User: My target is mL53, a protein of the large mitochondrial ribosomal subunit, from a cypriniform fish. I have an 84-residue minibinder designed against it.

Target sequence: MAASRGAVVLKTVKKIVVQLCPFESNVRSTRDFLVMVGSEKARSSNINCEIITEVKHDRSESVIDITFVDGERLVMKGSKLTTQEMLSALQTRCSAKNPQAKAGDKK

Starting binder: GELLFNEKPKNEKEAERVMRAYFEAFLEAKKEKDKDLIDRLFRNVRRNLGSFEQIFILYENAFIFGVISEKRFERLIKELEEEQ

The two are predicted to dock like this:
Amino acid sequence: MAASRGAVVLKTVKKIVVQLCPFESNVRSTRDFLVMVGSEKARSSNINCEIITEVKHDRSESVIDITFVDGERLVMKGSKLTTQEMLSALQTRCSAKNPQAKAGDKK
Amino acid sequence: GELLFNEKPKNEKEAERVMRAYFEAFLEAKKEKDKDLIDRLFRNVRRNLGSFEQIFILYENAFIFGVISEKRFERLIKELEEEQ
């Protein structure tokens, strides 16, 4: 089942660092998030965006650490958020930094 | 090398152990740049895990940790779905 209907755009994102225990029950939303942002469509929107995944073995919840080009940081804890909540948080901040996306942000 | 399982896991805990063993083998094979081993591991996954969800999770982890390309990931998922 596809996790998202819309394409993920990374134009204002400098780096995404994700630390996860890949088989824990609380990591599924983070795995699905990584599939969405790691897609060729998402990567092609910003070839300079670095995506780093790190394996943890301590059963701790995943941590998603996003640095935007303007220096803003977004840190999310994967056990508390769905994939859609993670994508929404990312896309809201990207829209705020990209005036061309403002027309879609009228809700 | 790690021993690969000959029989399907009997319960969820055994299944998780098998999945972790495959994932660790994937990561090791990637470090060694051993494409033939990667191919063998993917065939063994299909034979030795009976659950669509278990196999799907392994394919996802292989993609997000860079063991396989998106193109191969999509092909593997398509093949898995066609067998359901």

Where does the binder sit?

Advisor: It covers a largely hydrophobic site, including the target's loop residues Pro22 and Phe23, strand residues Leu20, Thr53 and Val55, and helix residues Leu34 and Val35. Target Arg31, Asp32 and Glu40 add charge. The binder meets this surface mainly with its third helix, helped by the first and fourth. Every structure and binding outcome here comes from computation rather than experiment. Each trial is compared with the template, meaning the best design so far.

User: Is the effect of Phe65Leu on affinity positive, negative, or null?

Advisor: Negative, by prediction, so the template stays. Binder Phe65, in the third helix, rests against target Leu20, Pro22, Thr53, Glu54 and Val55. Leucine reaches only Thr53 and Val55, which suggests it is too small to span the strands and loop as the ring does.

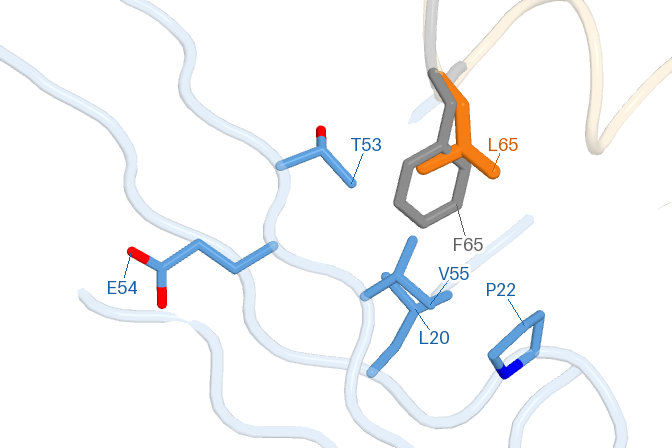
Phe65Leu beside target Leu20, Pro22, Thr53, Glu54 and Val55, with the old side chain gray, the new one orange and target residues blue. These views use one predicted model apiece and draw its polar contacts as dashes; the description keeps to bonds found in a majority of the models.

User: If we make Ile64Phe, do we lose affinity?

Advisor: Yes, predicted affinity falls sharply. Ile64, also in the binder's third helix, nestles against target Arg31, Leu34 and Val35 and makes a backbone hydrogen bond to Thr53. With phenylalanine, the binder cannot be placed reliably. The ring may be too bulky for this spot, and isoleucine stays.

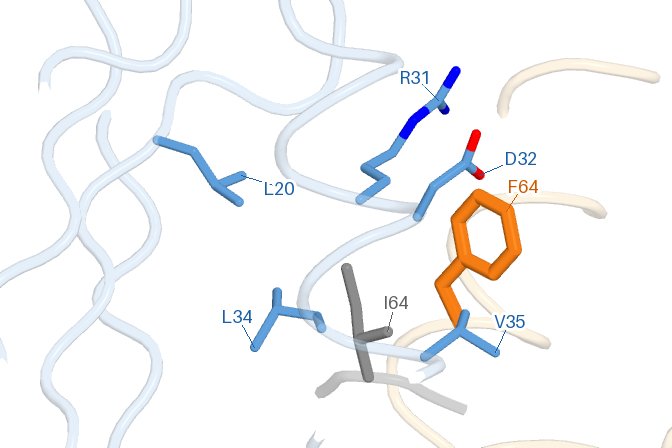
Ile64Phe with target Leu20, Arg31, Asp32, Leu34 and Val35.

User: What would you expect Ile64Tyr to do to the strength of binding, if anything?

Advisor: Probably weaken it greatly, so it is discarded. Again, no dependable binding arrangement emerges. Both aromatic replacements fare badly, suggesting that the space against the target's helix suits a compact, branched side chain better than a ring.

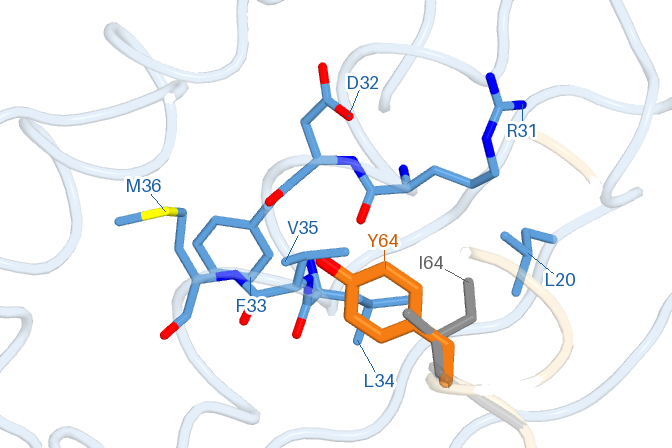
Ile64Tyr laid onto the earlier design's pose, near target Leu20, Arg31, Leu34 and Val35.

User: Does Asn61Lys make the binder bind the target better?

Advisor: No, it is predicted to bind far worse, and the template is unchanged. Binder Asn61, in the third helix, only grazes target Pro22, Phe23 and Arg31, yet with lysine the binder's position becomes uncertain. A positive charge may be unwelcome between that hydrophobic loop and the arginine.

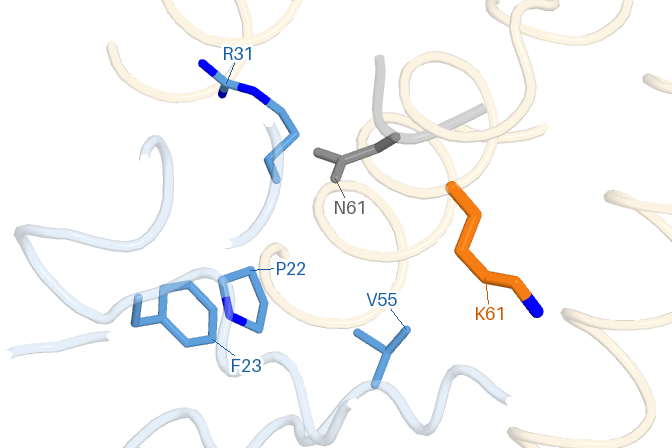
Asn61Lys with target Pro22, Phe23, Arg31 and Val55.

User: Is it true that Leu27Met would leave binding unaffected?

Advisor: Yes, predicted binding is essentially unaffected. Neither side chain at this position in the binder's first helix touches the target consistently, and the template keeps leucine.

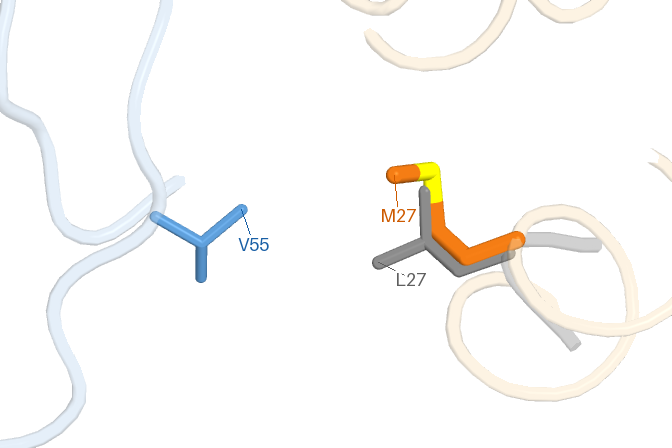
Leu27Met with target Val55.

User: Is the effect of Glu60Ile positive, negative, or null?

Advisor: Strongly negative for predicted affinity, so it is set aside. Binder Glu60, in the third helix, lies against target Arg31 and forms a salt bridge with it, though it also sits near the like-charged target Asp32. The isoleucine variant has no trustworthy placement. A hydrocarbon side chain plausibly leaves those charged target residues without a polar partner.

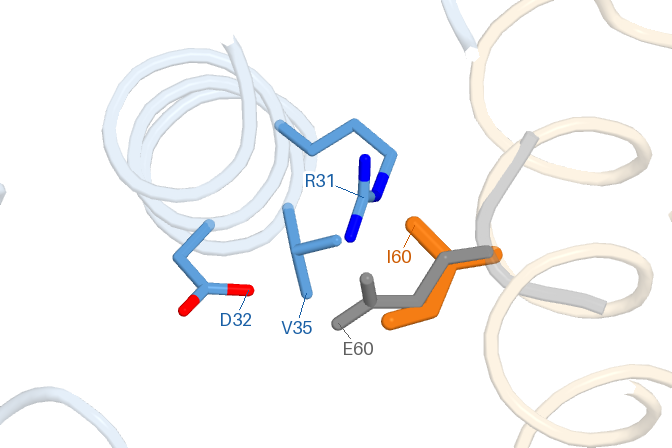
Glu60Ile laid onto the earlier design's pose, with target Arg31, Asp32 and Val35.

User: If we make Glu60Gln, do we lose affinity?

Advisor: No, we are predicted to gain it, and this becomes the template. Glutamine gives up the salt bridge but hydrogen bonds to both target Arg31 and Asp32, while resting against Arg31 and Val35. Its neutral amide can donate and accept hydrogen bonds, so it likely relieves repulsion from Asp32 while keeping the polar pairing that isoleucine cannot offer.

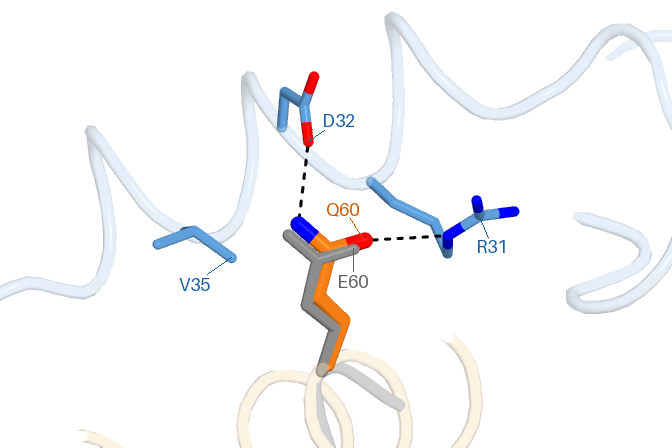
Glu60Gln with target Arg31, Asp32 and Val35.

User: What would you expect Phe63Gln to do to binding?

Advisor: Probably weaken it a great deal, so phenylalanine stays. In the template's third helix, Phe63 covers target Val35 and Gly38, whereas glutamine merely brushes Val35. Glycine has no side chain, so it leaves an open surface that a flat, hydrophobic ring probably covers better than a flexible, polar group.

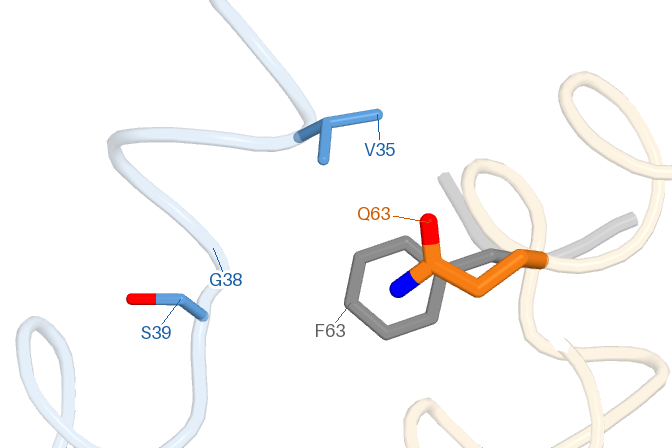
Phe63Gln with target Val35, Gly38 and Ser39.

User: Does Asn61Tyr make the binder bind better?

Advisor: Yes, predicted binding goes up, and Tyr61 joins Gln60 in the template. In the Gln60 design, binder Asn61 hydrogen bonds to the backbone of target Pro22. Tyrosine keeps such a bond and also presses against target Leu20, Pro22, Phe23 and Arg31. It seems to fill the space between loop and helix without the charge that lysine brings.

Other contacts shift too. Binder Glu16 now touches target Phe23, while binder Arg20 loses a salt bridge with target Glu24. Binder Ile57 and Phe65 lose contact with target Phe23 and Leu20, respectively. The net gain may reflect all these changes.

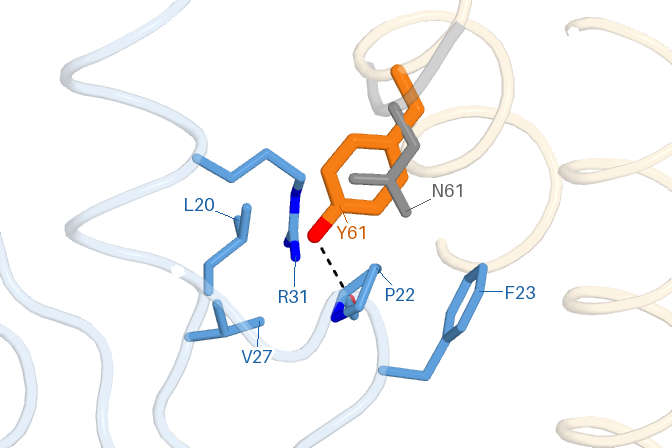
Asn61Tyr with target Leu20, Pro22, Phe23, Val27 and Arg31.

User: Is it true that Ile77Met would leave binding as it is?

Advisor: Yes, computed binding hardly moves. This position in the binder's fourth helix has no stable contact with the target before or after, and the substitution is not carried forward.

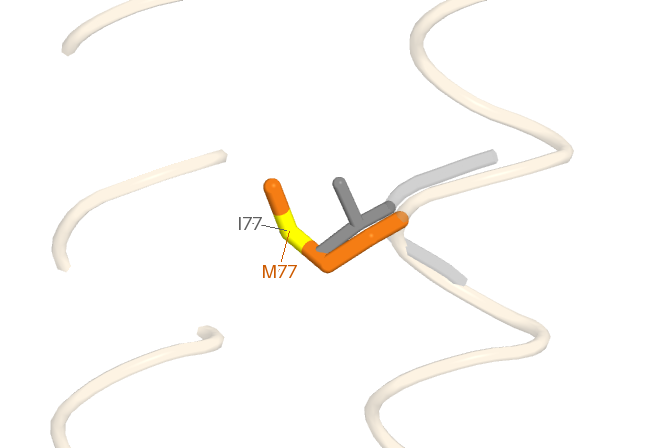
Ile77Met, with no target residue near enough to draw.

User: Is the effect of Phe52Pro on affinity positive, negative, or null?

Advisor: About null, as modelled, so Phe52 stays. Neither residue at this position in the binder's third helix engages the target. Proline often disrupts helices, but no clear penalty appears here.

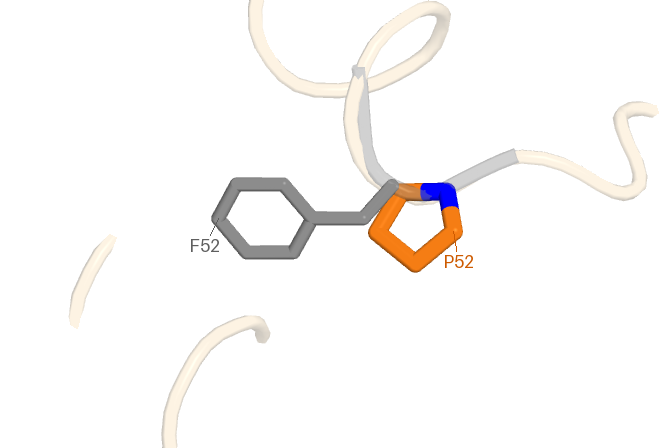
Phe52Pro, with no target residue within drawing range.

User: If we make Leu58Met, do we lose affinity?

Advisor: No, predicted affinity is kept. Leu58, in the template's third helix, now only skims target Phe23. The longer, flexible methionine makes fuller contact with that ring, but this brings no clear advantage, and leucine remains.

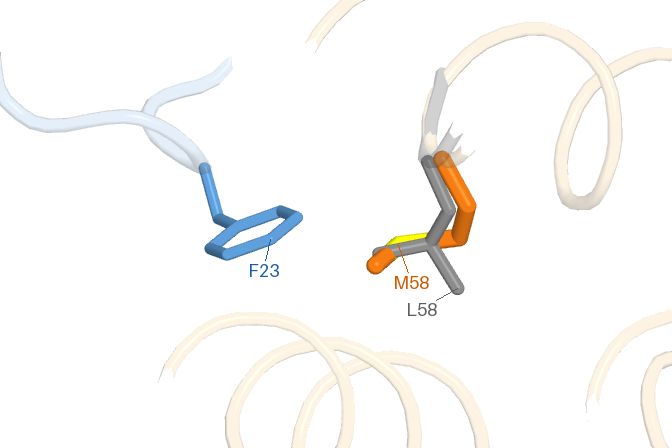
Leu58Met with target Phe23.

User: What, if anything, would you expect Val45Ile to do to binding?

Advisor: Probably nothing. Val45 sits in the binder's second helix without lasting contact with the target, and the slightly larger isoleucine makes none either. The template is unchanged.

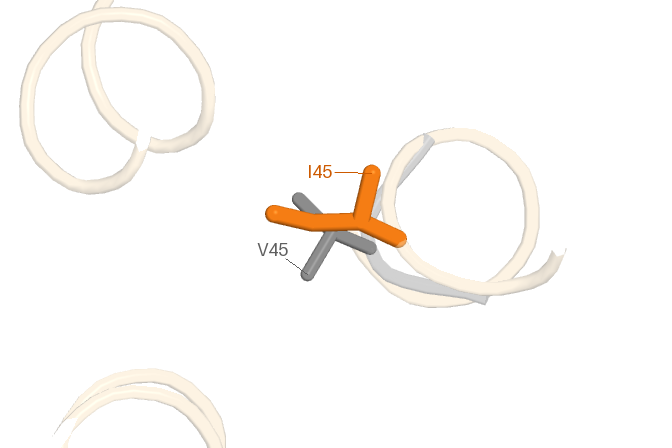
Val45Ile, with no target residue close enough to show.

User: Does Asn44Ala improve binding?

Advisor: No, predicted binding stays about the same. This neighboring binder position is also outside the interface with either side chain, so removing the amide costs no steady contact with the target. Asn44 is retained.

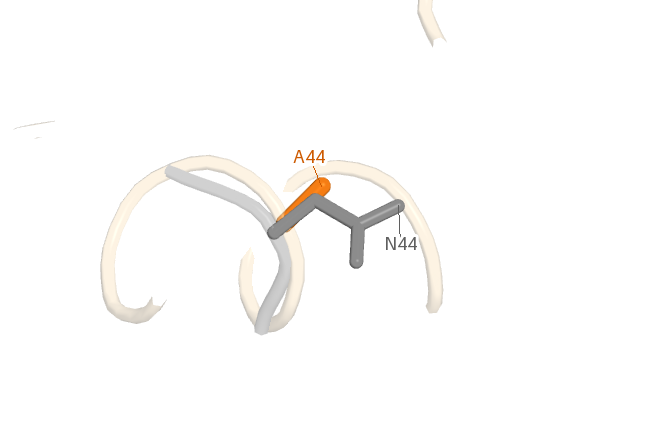
Asn44Ala, with the target too distant to draw.

User: Is it true that Leu58Tyr would leave binding unaffected?

Advisor: No, binding is expected to drop steeply, so leucine stays. Its light touch on target Phe23 disappears with tyrosine, which finds no consistent partner on the target. So small a loss does not explain so large a drop. Since methionine is tolerated, a rigid, bulky ring may disturb the binder's own packing.

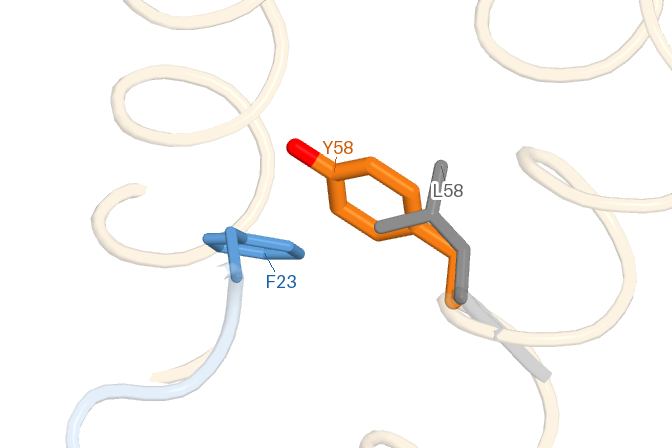
Leu58Tyr with target Phe23.

User: Is the effect of Tyr61His positive, negative, or null?

Advisor: Negative, with a large predicted loss of affinity, and the template keeps tyrosine. Histidine still lies against target Pro22, Phe23 and Arg31, but loses the contact with Leu20 and the hydrogen bond to the Pro22 backbone. Binder Phe65 regains target Leu20, apparently without compensating. Tyrosine's reach and hydrogen bond may both matter, though this trial cannot separate them.

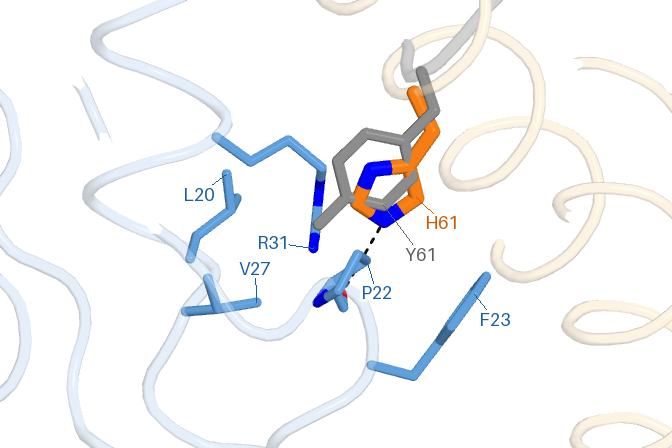
Tyr61His with target Leu20, Pro22, Phe23, Val27 and Arg31.

User: Which design comes out best overall?

Advisor: The one carrying Glu60Gln + Asn61Tyr. It is predicted to bind far better than the starting design, and its interface is modelled with confidence.

Final binder: GELLFNEKPKNEKEAERVMRAYFEAFLEAKKEKDKDLIDRLFRNVRRNLGSFEQIFILYQYAFIFGVISEKRFERLIKELEEEQ

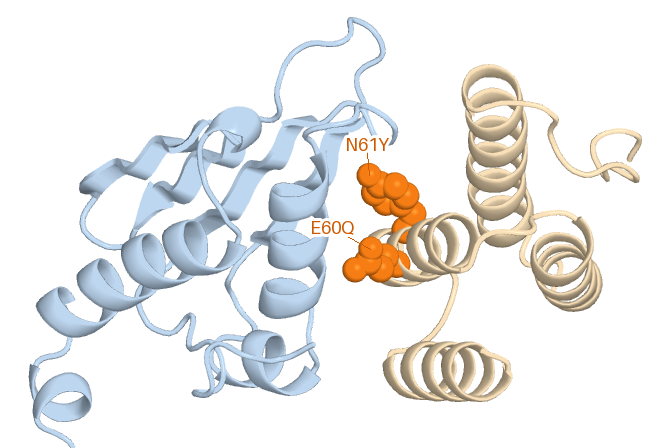
The whole final complex, with the target pale blue, the binder pale orange and the Glu60Gln + Asn61Tyr side chains as orange spheres.

User: What does this target want from a binder?

Advisor: The predictions favor a closely fitted hydrophobic face on the binder's third helix, with well-placed neutral hydrogen bonding groups. At binder position 60, they favor glutamine, which pairs with both target Arg31 and Asp32. At 61, they favor tyrosine, which reaches target Leu20 and bonds to the Pro22 backbone. Among the residues tried, phenylalanine does best at 63, over target Val35 and Gly38, and at 65, against target Thr53 and Val55. Between them, compact Ile64 fits against the target's helix.

Around this center, binder Glu16, Met19, Arg20 and Phe23 gather on the target's Phe23. Binder Ile57 meets target Arg31, binder Phe73 meets target Val35, and binder Glu70 hydrogen bonds to the backbone of target Glu40. These supporting positions are untested, so their preferences remain open.

The predictions argue against aromatic rings at binder position 64, tyrosine at 58, isoleucine at 60, lysine or histidine at 61, glutamine at 63 and leucine at 65. The substitutions tried outside the interface leave predicted binding about where it is.